# A minibinder on the strands and loops of a DUF1566 domain

The starting design was a 66-residue minibinder that laid two helices and their connecting loop against a DUF1566 domain-containing protein from Betaproteobacteria. Every structure and outcome described here is a model's prediction, and none comes from an experiment.

Target sequence: MSTRAQWESENLKSGEIYAGLILGKNGPDHHLILLPGEAENLTFAQANEWAKEAGGELPSRREQSLLFANCKDQFQPRWYWSSEQHAANGSCAWMQDFDDGDQNNSHKGGEFRARAVRRVTI

Starting binder: SEVEAILRSWARRFLRKPRHRPESFRVMVLLVRDVEDPEEKRRARDFVLRFMAGFPEFAGRAERLL

Folding the sequences together gives this model.
Amino acid sequence: MSTRAQWESENLKSGEIYAGLILGKNGPDHHLILLPGEAENLTFAQANEWAKEAGGELPSRREQSLLFANCKDQFQPRWYWSSEQHAANGSCAWMQDFDDGDQNNSHKGGEFRARAVRRVTI
Amino acid sequence: SEVEAILRSWARRFLRKPRHRPESFRVMVLLVRDVEDPEEKRRARDFVLRFMAGFPEFAGRAERLL
Repeated sequence: MSTRAQWESENLKSGEIYAGLILGKNGPDHHLILLPGEAENLTFAQANEWAKEAGGELPSRREQSLLFANCKDQFQPRWYWSSEQHAANGSCAWMQDFDDGDQNNSHKGGEFRARAVRRVTI
Repeated sequence: SEVEAILRSWARRFLRKPRHRPESFRVMVLLVRDVEDPEEKRRARDFVLRFMAGFPEFAGRAERLL
């Protein structure tokens, strides 16, 4: 039997949620897995450290869009850090508001929520 | 400038999302205070002060914080 349910039973750990498939642009596709737990009031640096301690990483903006579409109920309707720094202003990083899916930048010293993901390459 | 473009994005959200104005305001203040170049900071500060002048709840706070 090969189904989504079977894949989840074979690949997810306790408390993890399958968020969907991310198509690679210059590399492999990957499955996105949302890890249990969250933290609040973290700077960008603290959020990255927290995510690593949780066993994963902060999501990219594309991954946050997928999380909004498939896993919105797993987030508070607040801003969460992404992994992405602003390309032209290294003092800022991207984040997503899980109330409406909007994405914007804040100074890395701002304090926002974090959740972690892990990836399974295909 | 890049900071002004980011501030304009937050200003649009401020207008569109009244319930989230306190948070958007705090982000905009932090963005101005982080600017290192004095001329860029002055322009960013002026933008936020002029924008917030139309919102009595925030105008005085902006002047105190910036």

On helix 1, binder W10 rested against target W79, M95 and N104, while R13 formed salt bridges with an acidic patch of target D97, D100 and D102. Binder R16, K17 and H20 added polar contacts in the same region. Along helix 2, V27 lay against target S106 and F112, and L30 and D34 met target H107.

Each design below was made from the best so far, the incumbent, and compared with it. Swaps are always in the binder, and any residue numbered above 66 belongs to the target.

## Helix 1 and the acidic patch

The design W10I/K17L/L30A scored far below the starting incumbent. It could not be placed reliably on the target. The swaps had removed an indole that both packed and hydrogen bonded, the charge that paired with target D100, and most of a side chain touching H107, so the loss cannot be assigned to one of them.

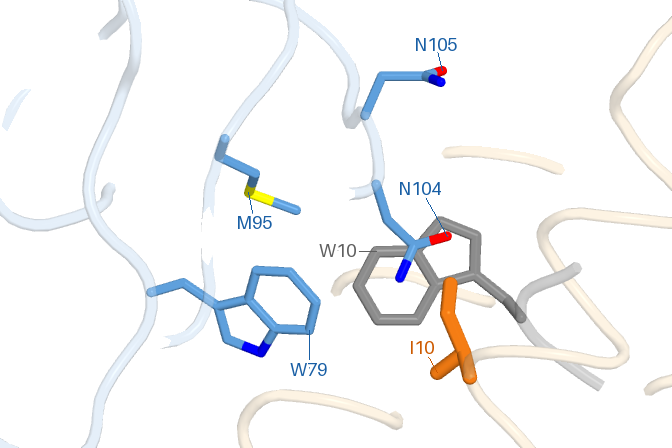
W10I beside target W79, M95, N104 and N105, with the old side chain gray, the new one orange and target residues blue. Here and below, any dashes link polar atoms that lie close in one sampled model; some don't hold up in repeat predictions, and the text doesn't count them.

With R13A/L31F/D34L, the design scored about level with the incumbent. Alanine gave up the salt bridges of R13, though binder K17 picked up target D102. On helix 2, F31 packed against target C92 and H107, and L34 replaced a hydrogen bond to H107 with packing that extended to G109. Gains may have offset losses, and the swaps were not kept.

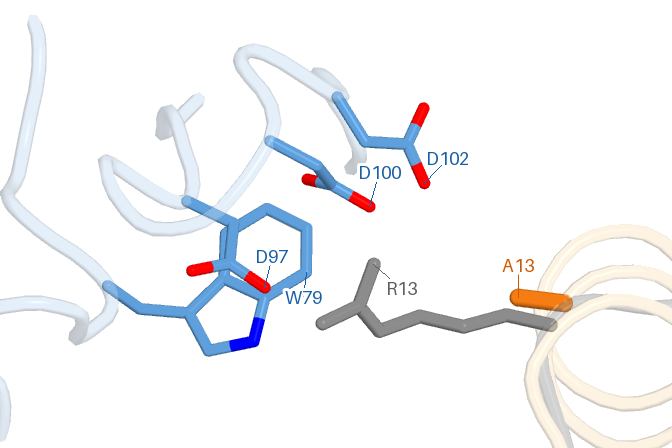
R13A with target W79, D97, D100 and D102.

E2W/W10K/K17Y came in far below the incumbent. No dependable pose emerged. A flexible, charged lysine is plausibly a poor substitute for a flat ring against target W79 and M95, but K17Y also removed the charge facing D100, and position 2 changed as well.

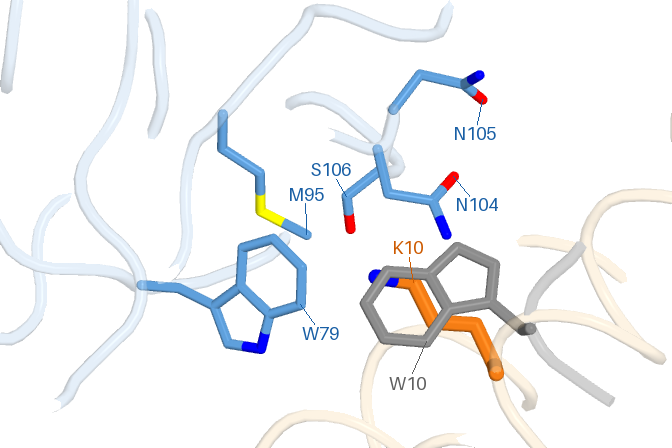
W10K among target W79, M95, N104, N105 and S106.

I6M/S9H/K17R scored below the incumbent. The new side chains actually reached more of the target, M6 adding C92 and R17 adding D99. Elsewhere, however, binder W10, H20 and E23 lost their hydrogen bonds to target N104, D99 and W79 respectively, which suggests that the bulkier residues disturbed the surrounding fit.

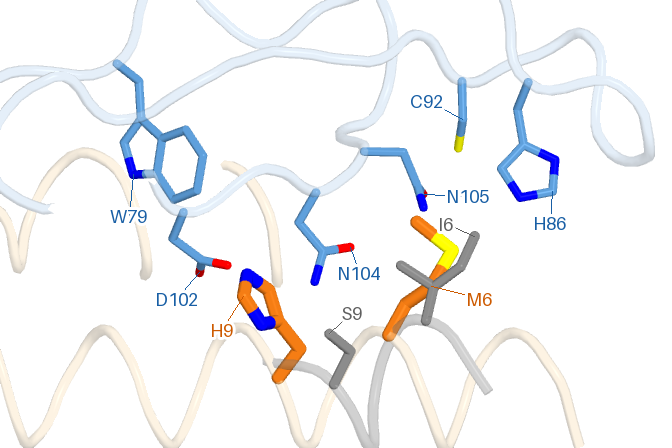
I6M/S9H near target W79, H86, C92, D102, N104 and N105.

S9N/V27I/L31H also landed below the incumbent. I27 kept valine's partners, H31 only grazed the target, and N9 failed to retain serine's hydrogen bond to target N104. Helix 1 seems to have loosened, since binder E2 and I6 came off A88 and N105, and W10 lost its own bond to N104.

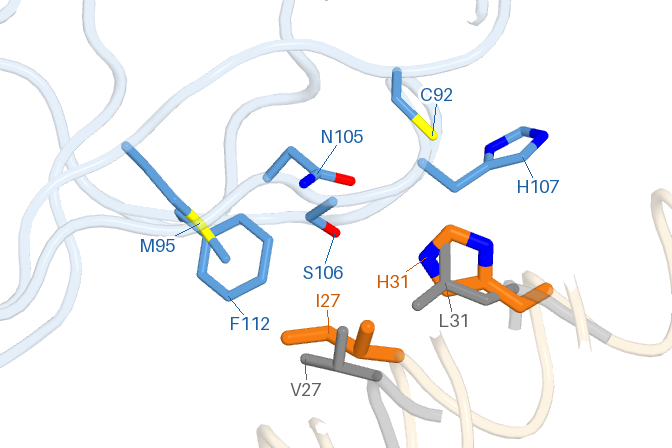
V27I/L31H facing target C92, M95, N105, S106, H107 and F112.

The swaps E2W/R16H/K17R put the design below the incumbent. W2 still lay against target A88, and R17 preserved the salt bridge with D100. The visible loss was at position 16, where the shorter, mostly neutral histidine no longer held target D102. That is a likely cause, though it was not tested alone.

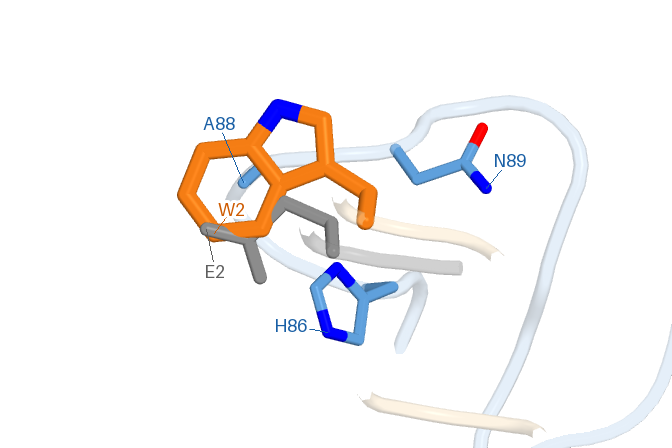
E2W beside target H86, A88 and N89.

## The two helices along target N104 to H107

W10Q/L30Y/D34H scored below the incumbent. Its placement was too uncertain for new contacts to be read. Glutamine can donate a hydrogen bond as tryptophan does, but lacks the broad packing face, and both binder residues that had held target H107 changed at the same time.

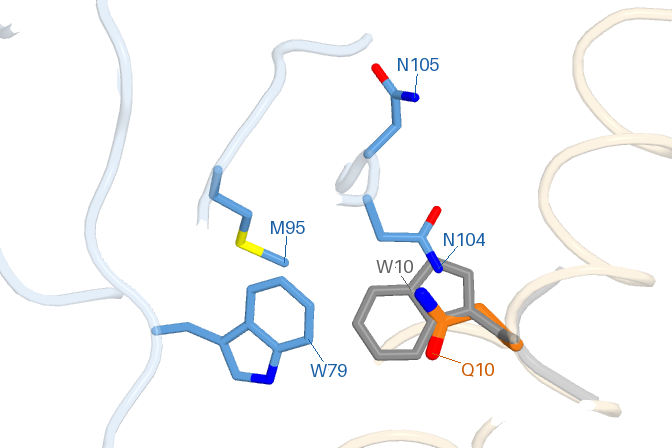
W10Q, laid onto the earlier design's pose, with target W79, M95, N104 and N105.

For S9Q/H20N/L30S, the score was essentially unchanged, and the incumbent stayed. Q9 leaned on target N104 instead of hydrogen bonding to it, N20 let go of D99, and S30 only brushed H107. Binder K17 gained a salt bridge with D99, which may have compensated.

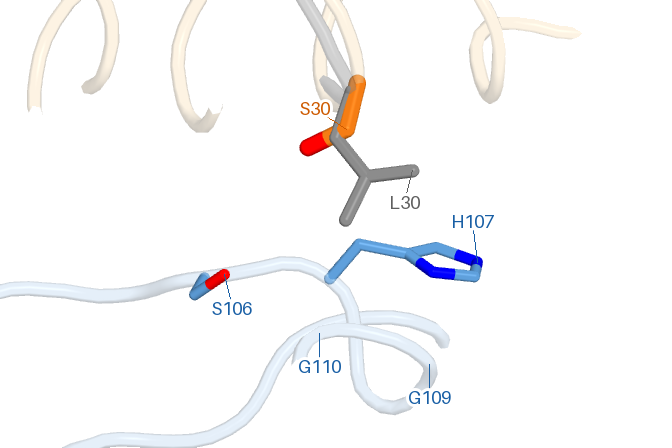
L30S next to target S106, H107, G109 and G110.

L31A/D34E fell below the incumbent. Alanine lost leucine's light contact with target C92, N105 and H107. Glutamate kept aspartate's charge and stayed against H107 but, one methylene longer, no longer hydrogen bonded to it. Here no added packing replaced that bond, which may be why this pair fared worse than the design containing F31 and L34.

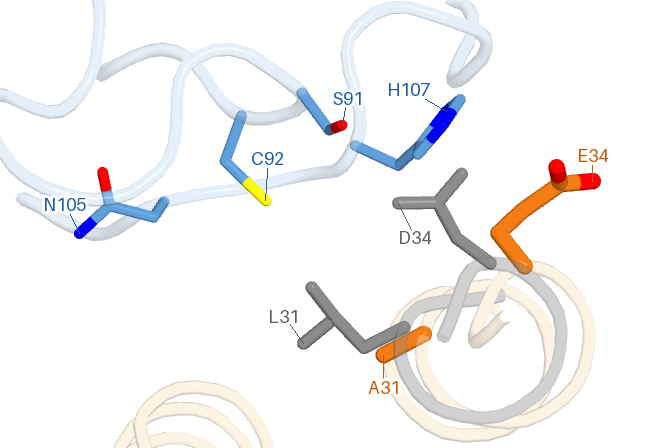
L31A/D34E with target S91, C92, N105 and H107.

The pair K17H/V27Y scored below the incumbent too. Histidine gave up the salt bridge with target D100. The large tyrosine kept F112 but exchanged S106 for W79, and binder L30 came away from H107, as though the ring had propped helix 2 off the surface. Either swap could account for the result.

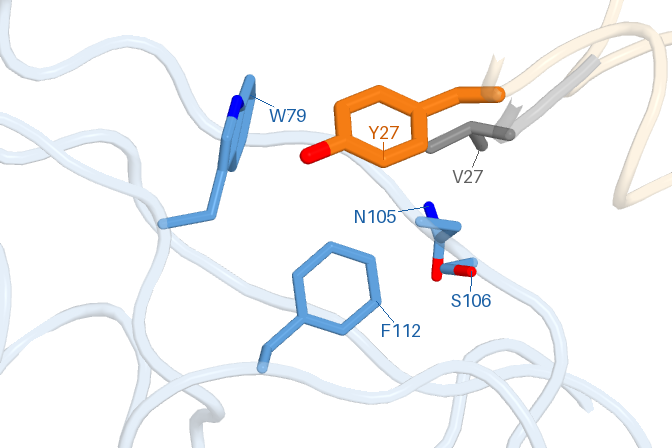
V27Y among target W79, N105, S106 and F112.

R13G/L30M/L31A came out below the incumbent. G13 and A31 made no lasting contact, and M30 moved from target H107 to G109 and G110. Binder K17 took over D97 and D102, so the acidic patch still had a partner. Thinner packing around H107, or glycine's tendency to destabilize a helix, may have mattered more.

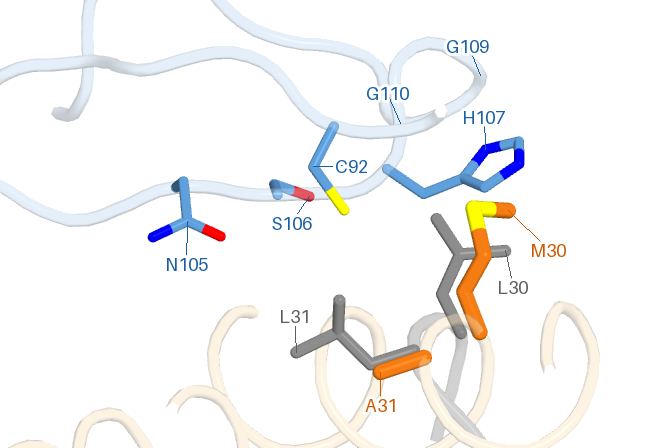
L30M/L31A near target C92, N105, S106, H107, G109 and G110.

## Around target W79 and S106

R13Y/V27S scored above the incumbent. Tyrosine gave up the arginine's salt bridges, but stayed against target W79 and added a hydrogen bond to it. The small S27 only skimmed S106 and F112, while binder W10 left N104 and gained F112, K17 paired with D99, and H20 met R78. Less bulk at position 27 may have let the helices settle differently. Both swaps were carried forward in the new incumbent.

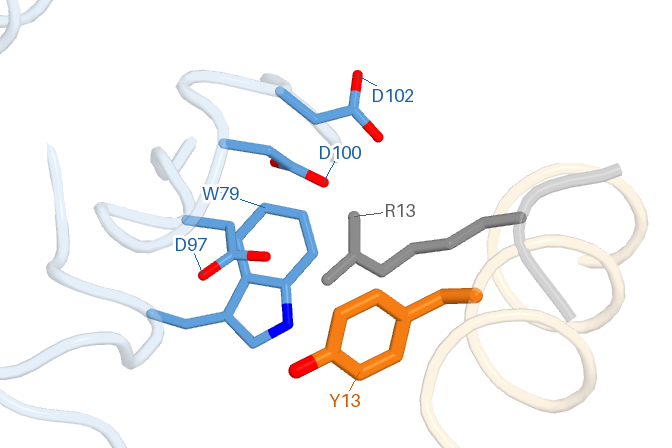
R13Y with target W79, D97, D100 and D102.

Against that incumbent, W10E/H20Q/S27M scored far below. The model found no convincing arrangement for the complex. Glutamate put a negative charge where the indole had lain against target W79, M95 and F112, which is probably costly, though restoring bulk at position 27 or altering H20 could have contributed.

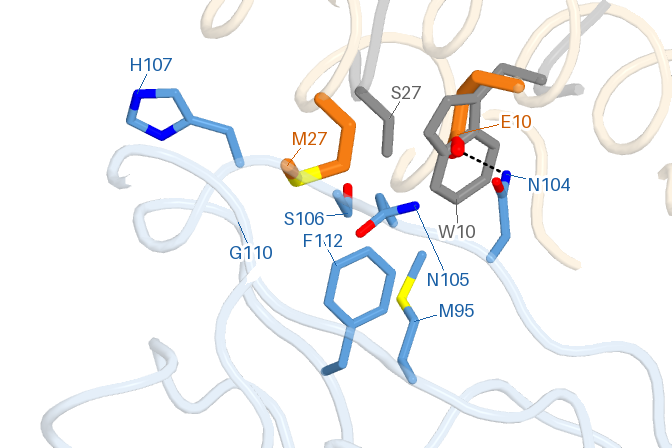
W10E/S27M beside target M95, N104, N105, S106, H107, G110 and F112.

I6L/L30S dropped far below the incumbent as well. Binder I6 had rested on target N105 and L30 on H107, but without a trustworthy new pose the contacts cannot explain the size of the drop. L30S had been tolerated in an earlier combination, so any cost it carries seems to depend on the rest of the binder.

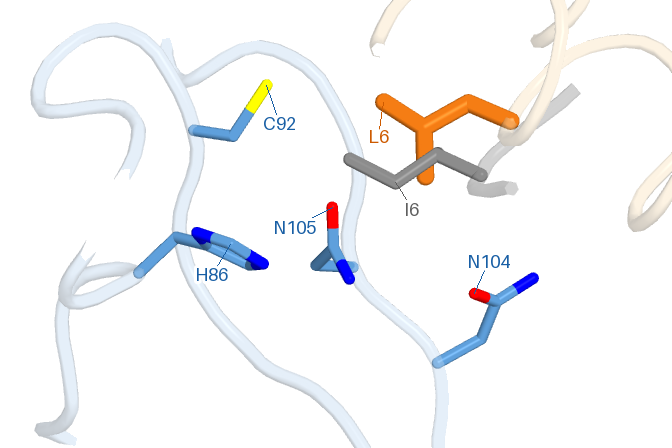
I6L near target H86, C92, N104 and N105.

H20Q/L30S likewise scored far below the incumbent. Q20 still touched target R78, but binder E23 lost its salt bridge to that residue, and S30 scarcely reached H107. Since this design and the preceding one shared L30S, one reading is that helix 2 relied more on the leucine once V27 had become serine.

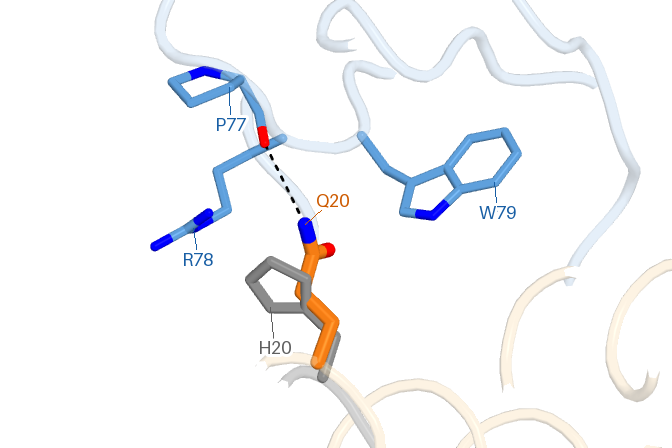
H20Q alongside target P77, R78 and W79.

## Both helices, from target N89 to H107

Y13R/S24T/R33E scored far above the incumbent. The binder shifted on the target, and the restored R13 took on a different job from its original one, lying against W79 and N104 and hydrogen bonding to N104 and the backbone of N105. Binder W10 left W79 and M95 for C92 and gained a further hydrogen bond to N105, while I6 moved to N89.

Neither T24 nor E33 held a steady target contact, so contacts do not explain their part; they may have acted through helix packing or overall charge. All three swaps went into the new incumbent.

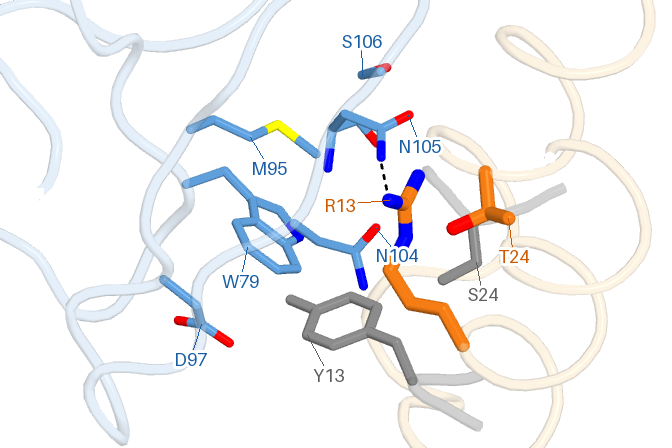
Y13R/S24T with target W79, M95, D97, N104, N105 and S106.

R13N/R26D/L30T sent the score far below this incumbent. The complex had no reliable pose. Asparagine is probably too short to span target W79, N104 and N105 as arginine had, and threonine offers less nonpolar surface to H107 and G109. R26D also placed a negative charge where arginine had grazed target E111, inviting repulsion.

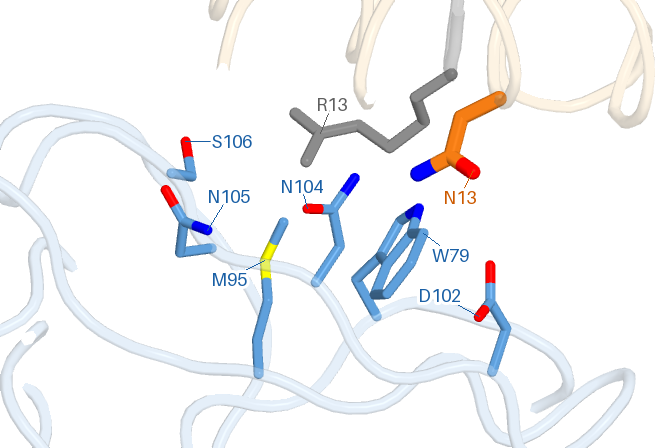
R13N among target W79, M95, D102, N104, N105 and S106.

With E2H/D34K, the design scored far below the incumbent. H2 lay against target A88 in place of glutamate's hydrogen bond to N89, and K34 kept touching H107 but lost aspartate's bonds to S91 and H107. The binder slid toward its earlier contacts, with I6 back on N105 and W10 on W79. One or both acidic residues therefore seem to help hold the newer pose.

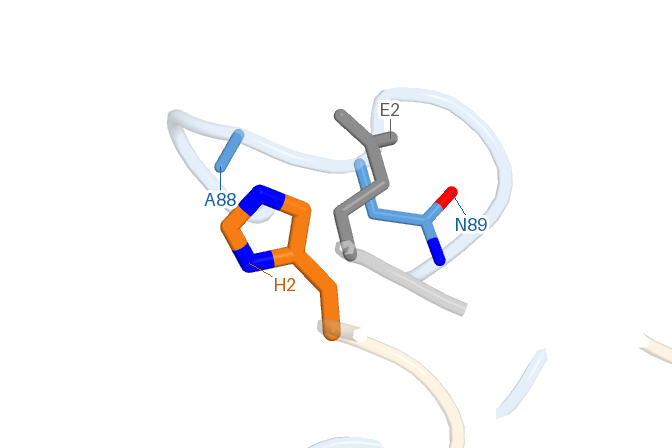
E2H beside target A88 and N89.

## The interface as a whole

The best design overall was the one produced by Y13R/S24T/R33E, which scored far above the start and had a confidently predicted interface. Because position 13 returned to arginine, its net swaps were S24T/V27S/R33E.

Final binder: SEVEAILRSWARRFLRKPRHRPETFRSMVLLVEDVEDPEEKRRARDFVLRFMAGFPEFAGRAERLL

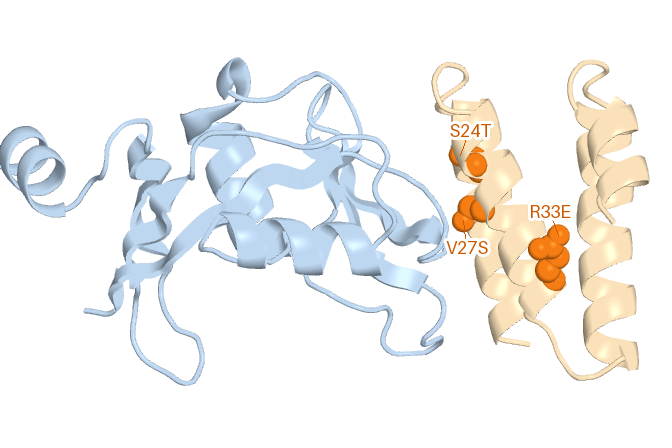
The whole final complex, with the target pale blue, the binder pale orange and side chains that differ from the start as orange spheres.

The predictions favor a binder that grips the target strand from N104 to H107 with both helices. On helix 1, that means tryptophan at position 10, covering C92 and N105 through H107 while hydrogen bonding to N105. Every design that replaced it scored lower, although always with other swaps present. Position 13 accepted other side chains in the earlier pose, but the best pose used a long arginine to reach W79, N104 and the N105 backbone. Positive side chains at 16 and 17 suit target D97, D100 and D102.

On helix 2, the favored pattern is a small polar serine at 27, hydrogen bonding to target S106 and the H107 backbone, with leucines at 30 and 31 against H107. Binder E2 and D34 secure the ends through hydrogen bonds, the first to N89 and the second to S91 and H107.

The predictions argue against removing the tryptophan, neutralizing the residues facing the acidic patch, adding bulk at 27, or shrinking L30 once 27 is small. Since the swaps always came in groups, these preferences are inferred from combinations, and a side chain's value may change with the pose.